Substitutions in a minibinder designed against the flagellar protein FlgN

Target, FlgN from Acidobacteriota: MQNEIIQKVAVLMTEQTENYVELKDMTEQLSQALIAGEPVKIETLTRSGESKLLRMRSRLVEIASSLTSFAESRAAQETKTPLEESVREQFEDAAEQLLELAREFQILAKKASDLALAGSSFATACIQTCGLPPTTYSAPVLRDPEGVKKWA

Starting binder, 82 residues: MKIKFKSPEERLEYLKKDVFSEEHFKTGLKPFVLAAKGAGGGSSRLFDLYENPKDKEYKKKFKKLMKKARESLKELYDELNE

Modelled complex:
Amino acid sequence: MQNEIIQKVAVLMTEQTENYVELKDMTEQLSQALIAGEPVKIETLTRSGESKLLRMRSRLVEIASSLTSFAESRAAQETKTPLEESVREQFEDAAEQLLELAREFQILAKKASDLALAGSSFATACIQTCGLPPTTYSAPVLRDPEGVKKWA
Amino acid sequence: MKIKFKSPEERLEYLKKDVFSEEHFKTGLKPFVLAAKGAGGGSSRLFDLYENPKDKEYKKKFKKLMKKARESLKELYDELNE
Repeated sequence: MQNEIIQKVAVLMTEQTENYVELKDMTEQLSQALIAGEPVKIETLTRSGESKLLRMRSRLVEIASSLTSFAESRAAQETKTPLEESVREQFEDAAEQLLELAREFQILAKKASDLALAGSSFATACIQTCGLPPTTYSAPVLRDPEGVKKWA
Repeated sequence: MKIKFKSPEERLEYLKKDVFSEEHFKTGLKPFVLAAKGAGGGSSRLFDLYENPKDKEYKKKFKKLMKKARESLKELYDELNE
């Protein structure tokens, strides 16, 4: 039924909003780990964050697919039965909250990107100041094969 | 900002341009990718030099630079959150 589909989508949107709250916390932890210079924590957070984002992407595809099926089902109807008011309100509230949290996360992600770039720039400057020119020193891109896997 | 839509179909079209978009995903992923690259190349190298310097003067110079770098990142963080 169309009401049941929209109710399910609203629940999925609410769950995704909770995922954005968790992702915001992880992004702030990443910013703090960058400031403190904690490479093990940075590596753990980058792996966890990437994994969570991939799972959240799959959840968004599921939500979009369900809404597309709903729209196609309604377009096929000769007489469109209106959604129950409570179902429509639940869906709109969930959608508005999802959008709000996704945008809040995006702001934090942009700030964390700036910090990561600045950190890389400071690292380059420190290496140069210490007399280790990048072009004449073939420093291993992989400092430790085991450690690099954790960082990637 | 609340946006009123006539139907779930209209809401879907709006979401496709925003939270469902590939651009949103890429923006969200970027800090994690950048931090991983920095840790593998720049930040990790700095920690190695700090942990195992052979020369006392080099160690002192490097330690001072690391302190300044962390202070600068903290200042940037504070500016971004004003």

The site is a largely helical surface, contacted by all three binder helices. Helix 1 lies on a hydrophobic patch that includes target Leu60, Leu67, Phe91 and Leu99, bordered by charged residues. Helix 2 runs past target Leu53, Thr27 and Ser113, and helix 3 covers target Ile35, Leu115, Phe122 and Cys130.

All structures and binding changes here come from scored predictions, not laboratory measurements. Each step makes substitutions in the binder and is compared with the parent sequence, the best design up to that point.

Step 1. The pair p.Gly28Ala/p.Phe32Met leaves predicted binding essentially unchanged. Both positions are in helix 2. The added methyl of Ala28 turns marginal contact with target Leu53 and Phe105 into packing. Met32 keeps the former ring's contacts with target Thr46 and Gly49 and reaches Glu50, but gives up Thr27, Leu30 and Leu53. A gain and a loss may cancel here. The parent sequence is retained.

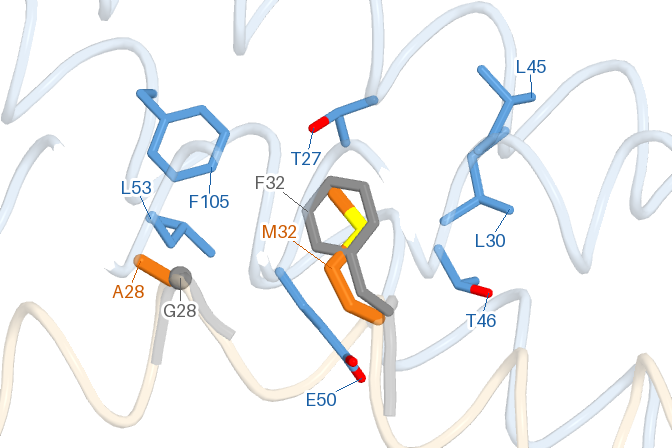
Binder p.Gly28Ala/p.Phe32Met near target Thr27, Leu30, Thr46, Leu53 and Phe105, with old side chains gray, new ones orange and target residues blue. The close-ups each come from a single predicted structure, whose polar contacts are dashed; a bond that most other predictions lack is treated as absent in the text.

Step 2. With p.Pro31Ser/p.Ser72Thr, the binder is predicted to bind more weakly. Pro31 in helix 2 rests against target Ala109, Ala112 and Ser113, whereas serine keeps only Ala109. In helix 3, Thr72 contacts target Phe122 as serine does. Loss of the compact, nonpolar proline ring is the likelier cause, although it is not tested alone. Neither substitution is kept.

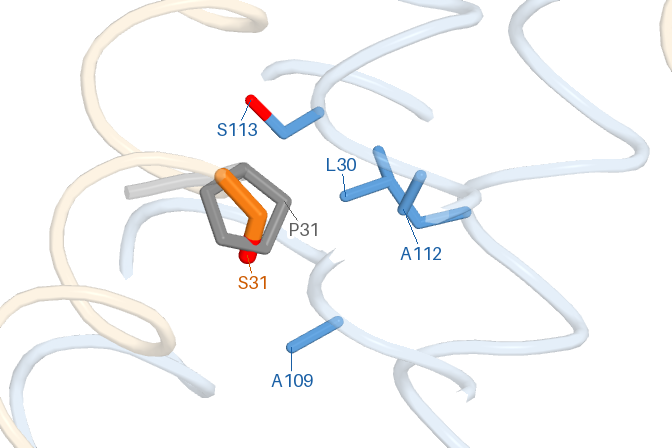
Binder p.Pro31Ser beside target Ala109, Ala112 and Ser113.

Step 3. The variant p.Thr27Gln/p.Gly28Met is level with the parent sequence by the score. In helix 2, Gln27 adds a hydrogen bond to target Gln106 but leaves Lys110. Met28 reaches target Tyr20, Leu53 and Phe105, while binder Val19 and His24 lose their packing against that tyrosine. The larger side chain seems to redistribute contact for no net benefit, and the parent sequence stands.

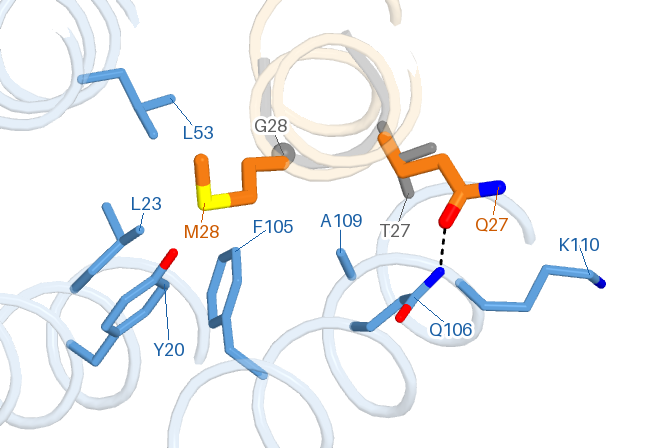
Binder p.Thr27Gln/p.Gly28Met among target Tyr20, Leu53, Phe105, Gln106 and Lys110.

Step 4. Introducing p.Leu12Ile/p.Phe32Tyr is predicted to improve binding. In helix 1, Ile12 keeps target Leu67 and exchanges Ala64 for the larger Phe70. Tyr32 retains most of the phenylalanine's packing, trades target Thr46 for Leu45, and hydrogen-bonds to both the backbone and side chain of target Thr27. A ring with a polar tip plausibly suits this pocket, where a threonine sits among leucines, but Ile12 may share the credit. This variant becomes the parent sequence.

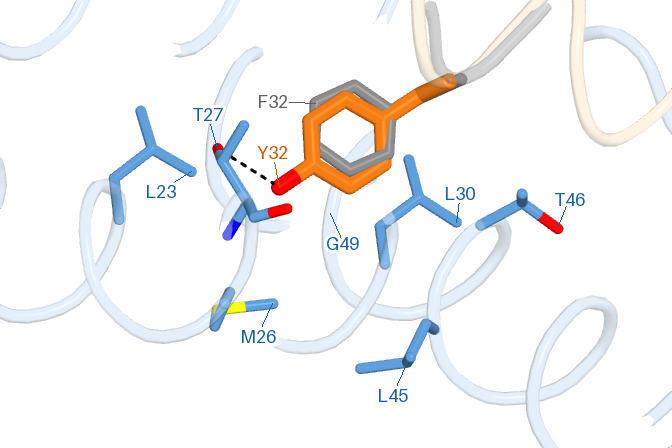
Binder p.Phe32Tyr with target Thr27, Leu30, Leu45 and Gly49.

Step 5. The combination p.Lys6Phe/p.Phe20Met is inferior by the score. Lys6, in the loop before helix 1, has a backbone hydrogen bond to target Arg88; Phe6 lacks it and only grazes Glu92. In helix 1, Phe20 spans target Leu60, Ile63, Ala64 and Leu67, and methionine loses both leucines. A broad ring probably covers this patch better than a slender chain, though either substitution could contribute. Both are discarded.

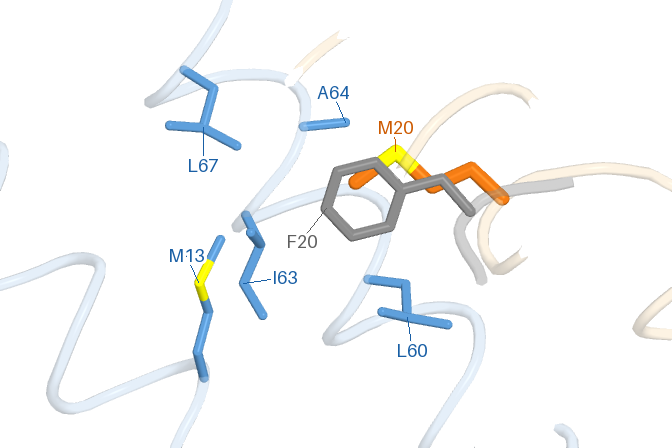
Binder p.Phe20Met against target Leu60, Ile63, Ala64 and Leu67.

Step 6. For p.Arg11Ile/p.Leu34Ile, no clear change in binding is predicted. Ile11 in helix 1 still lies against target Phe91 and Glu92, but loses Ala95 and cannot form the arginine's salt bridge to Glu92. In helix 2, Ile34 keeps target Leu117 and shifts from Ser113 to Ala116. The salt bridge appears dispensable in this setting. The parent sequence is unchanged.

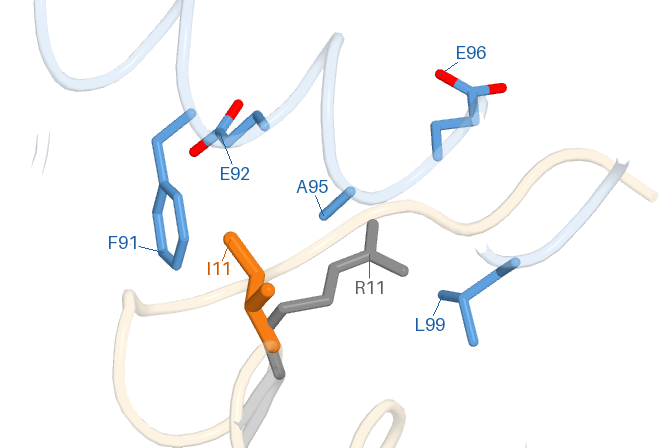
Binder p.Arg11Ile near target Phe91, Glu92 and Ala95.

Step 7. The substitutions p.Leu34Ile/p.Ser43Ala are neutral by the score. Ile34 again settles on target Ala116 and Leu117, suggesting that either branched hydrophobic side chain serves here. Farther along helix 2, Ser43 only brushes target Ala123, and alanine makes similarly faint contact with Ala123 and Pro39, so removing the hydroxyl seems to matter little. Neither is carried forward.

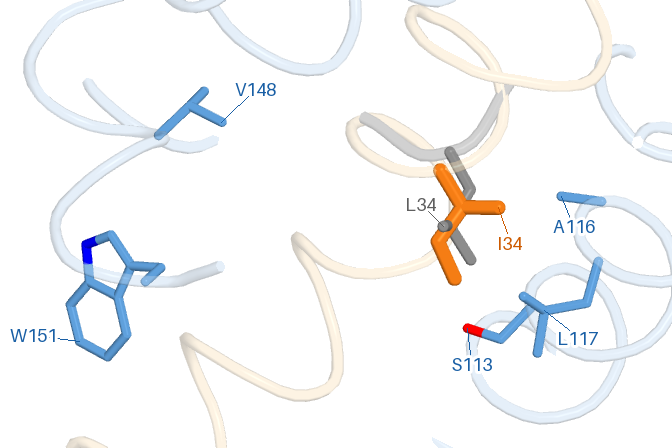
Binder p.Leu34Ile beside target Ser113, Ala116 and Leu117.

Step 8. Pairing p.Arg11Ile/p.Ser43Ala gives about the same predicted binding as the parent sequence. Ile11 again forfeits the salt bridge to target Glu92, while Ala43 now packs against target Pro39. With all three pairings in steps 6 to 8 neutral, the simplest reading is that each substitution is tolerated and none is advantageous. The parent sequence remains.

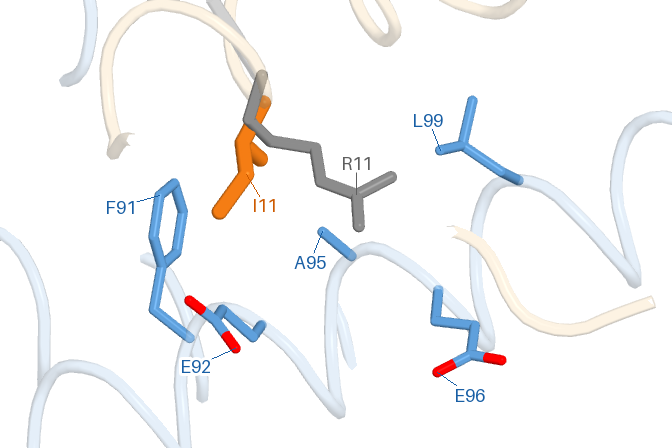
Binder p.Arg11Ile with target Phe91, Glu92, Ala95 and Glu96.

Step 9. The pair p.Val33Glu/p.Tyr50Val has no evident effect on predicted binding. Both positions are in helix 2. Residue 33 makes only glancing contact with target Glu50 as either valine or glutamate, which may be why the like charge is tolerated. Binder residue 50 has no consistent target contact before or after. The variant is not adopted.

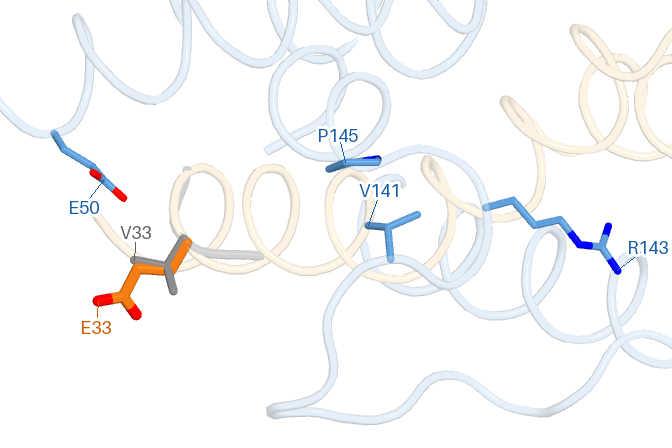
Binder p.Val33Glu with target Glu50 and Arg143.

Step 10. With p.Tyr14Glu/p.Phe62Ile, the binder is predicted to bind much more tightly. Glu14 in helix 1 keeps contact with target Leu99 but loses the tyrosine's hydrogen bond to Arg103. In helix 3, Ile62 touches target Cys130 where phenylalanine touches Cys126. Elsewhere, binder Pro8, Arg11 and Leu15 gain packing on target Phe91, Glu96 and Leu98, respectively, while a few other contacts lapse. A negative charge near target Arg103 may be favorable, but Glu14 forms no salt bridge in this model, and the contacts do not explain so large a gain. Both substitutions enter the parent sequence, their separate contributions unknown.

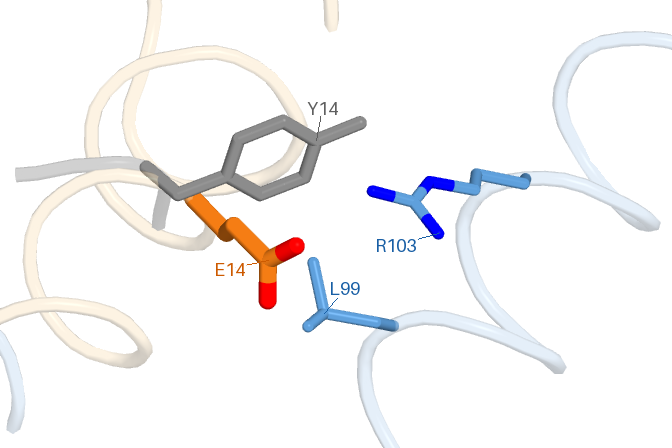
Binder p.Tyr14Glu beside target Leu99 and Arg103.

Step 11. The variant p.Ile12Leu/p.Tyr32Met is predicted to impair binding. Restored Leu12 keeps target Leu67 but exchanges Phe70 for Thr68. Met32 loses both hydrogen bonds to target Thr27 and leaves the pocket altogether, lying instead on Ala109, Ala112 and Ser113, which suggests a shifted pose. Methionine, roughly even with phenylalanine in step 1, likewise lacks the hydroxyl. The result supports Ile12 and Tyr32 as a pair without separating them, and both stay.

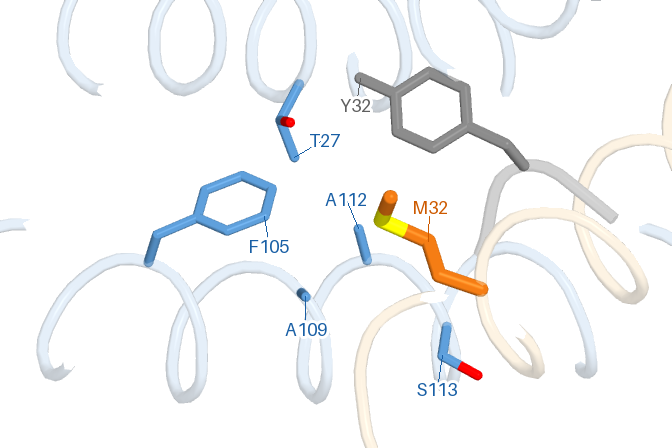
Binder p.Tyr32Met with target Thr27, Ala109, Ala112 and Ser113, the old binder laid onto the new pose.

Step 12. By the score, p.Gly38Ala/p.Leu76Ala is inferior to the parent sequence. Ala38 in helix 2 makes firmer contact with target Ser120, and neighboring binder residues gain packing on target Leu34, Pro39 and Ile42. In helix 3, however, Ala76 scarcely reaches target Leu115, on which the leucine rests. That hydrophobic loss may outweigh the gains, though a cost from replacing the glycine cannot be excluded. The pair is dropped.

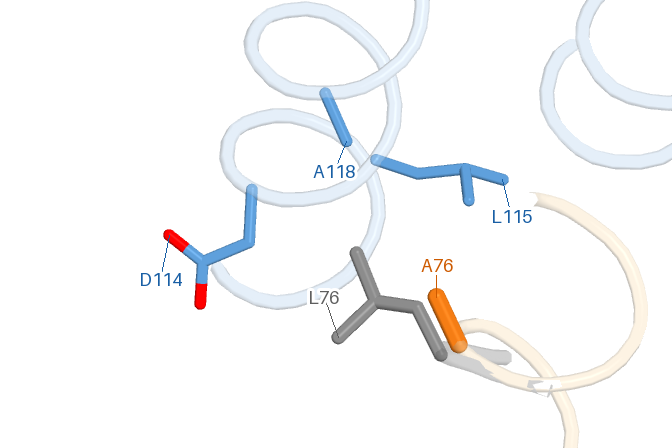
Binder p.Leu76Ala near target Leu115 and Ala118.

Step 13. Introducing p.Lys6Tyr/p.Leu73Phe is predicted to make binding far weaker. Loop residue 6 hardly contacts target Glu92 in either form. In helix 3, Phe73 meets the same target residues as leucine: Ile35, Ala118, Gly119 and Phe122. Binder Ile62 and Ser72 lose target Cys130 and Phe122, respectively, and Arg11 loses its salt bridge to target Glu96. The bulkier ring may displace helix 3, but the contacts do not establish this, and an aromatic residue 6 also accompanies the decline in step 5. The parent sequence is kept.

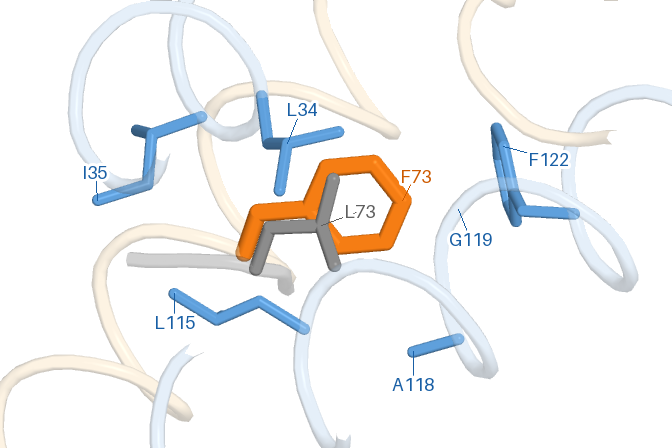
Binder p.Leu73Phe among target Ile35, Ala118, Gly119 and Phe122.

Step 14. The conservative pair p.Lys6Arg/p.Glu9Asp is on a par with the parent sequence by the score. Arg6 remains marginal to target Glu92. In helix 1, the shorter Asp9 loses packing against target Arg74 but preserves the salt bridge, and binder Glu14 gains one with target Arg103. Keeping both charges apparently suffices to hold the result steady. Neither substitution is retained.

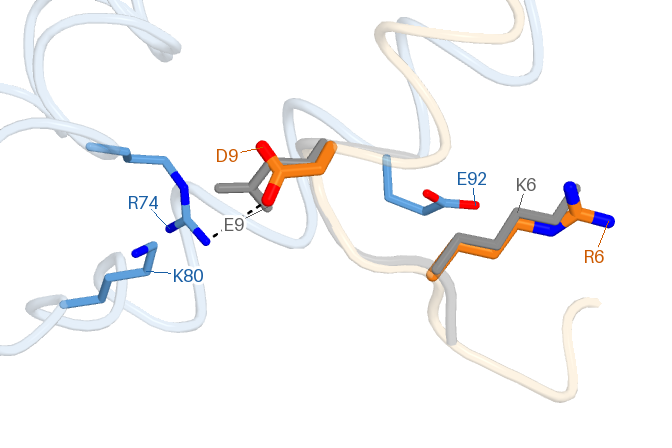
Binder p.Lys6Arg/p.Glu9Asp with target Arg74 and Glu92.

Step 15. Predicted binding is about the same with p.Phe25Leu/p.Leu46Met. In helix 2, Leu25 keeps target Arg57 but loses Leu53, and Met46 keeps target Cys126 and Ile127 but loses Ala123. The salt bridges from binder Arg11 to target Glu96 and from binder Glu22 to target Arg57 also lapse. The contacts do not show why these losses cost so little, though both replacements remain hydrophobic. The parent sequence stands.

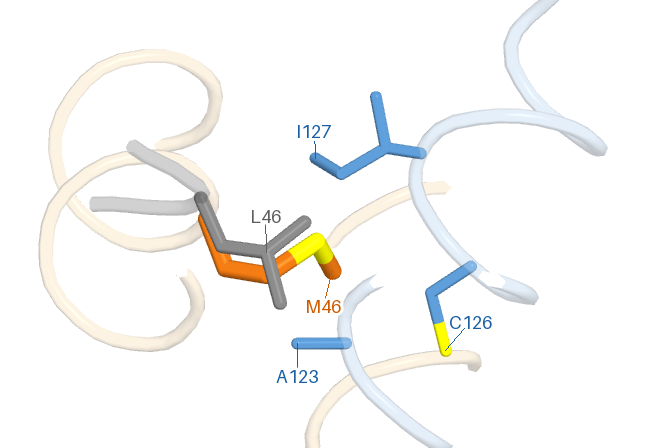
Binder p.Leu46Met against target Ala123, Cys126 and Ile127.

Step 16. The helix 3 pair p.Leu73Asn/p.Leu76Ile is predicted to bind more weakly. Asn73 hydrogen-bonds to the backbone of target Leu34 and keeps Ile35, but abandons Ala118, Gly119 and Phe122. Ile76 preserves contact with target Leu115 and adds Ala118. A small polar amide probably cannot replace leucine's nonpolar packing, even with a new hydrogen bond, although Ile76 is not tested alone. Neither substitution is kept.

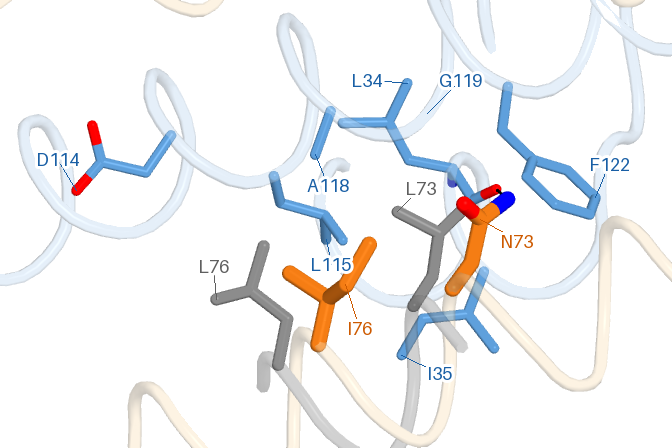
Binder p.Leu73Asn/p.Leu76Ile with target Leu34, Ile35, Leu115, Ala118 and Phe122.

The best design overall is that of step 10, carrying p.Leu12Ile/p.Tyr14Glu/p.Phe32Tyr/p.Phe62Ile. It is far superior to the starting binder by the score, and its interface is predicted with confidence.

Final binder: MKIKFKSPEERIEELKKDVFSEEHFKTGLKPYVLAAKGAGGGSSRLFDLYENPKDKEYKKKIKKLMKKARESLKELYDELNE

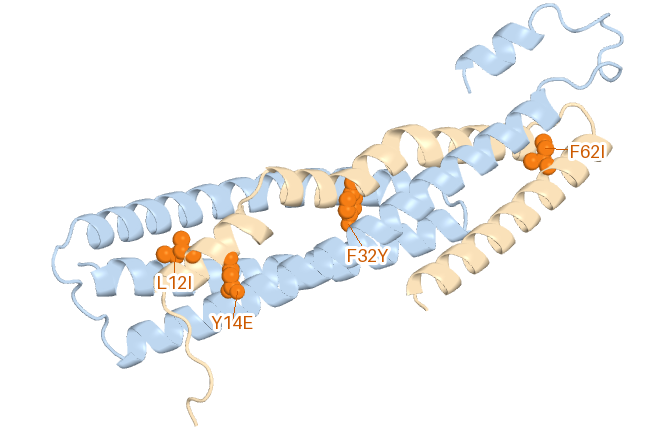
The final complex, with the target pale blue, the binder pale orange and side chains that differ from the start shown as orange spheres.

Against this target, the predictions favor well-fitted hydrophobic side chains along all three binder helices, with the caveat that every substitution is tested in a pair. In helix 1, they favor Ile12 on target Leu67 and Phe70, a broad ring at position 20 over the Leu60 patch, and glutamate at position 14 near target Arg103. In helix 2, they favor Pro31 against target Ala109, Ala112 and Ser113, and Tyr32, which combines packing with hydrogen bonds to target Thr27. In helix 3, they favor Ile62 at target Cys130, a medium aliphatic Leu73 between target Ile35 and Phe122, and enough side chain at position 76 to reach target Leu115.

Binder positions 9, 11, 25, 27, 28, 33, 34, 43, 46 and 50 tolerate the replacements tried, and extra contacts alone do not ensure a predicted gain. The predictions argue against serine at position 31, methionine in place of Phe20 or Tyr32, alanine at position 76, a bulky aromatic or polar residue at position 73 and, less certainly, an aromatic residue at position 6.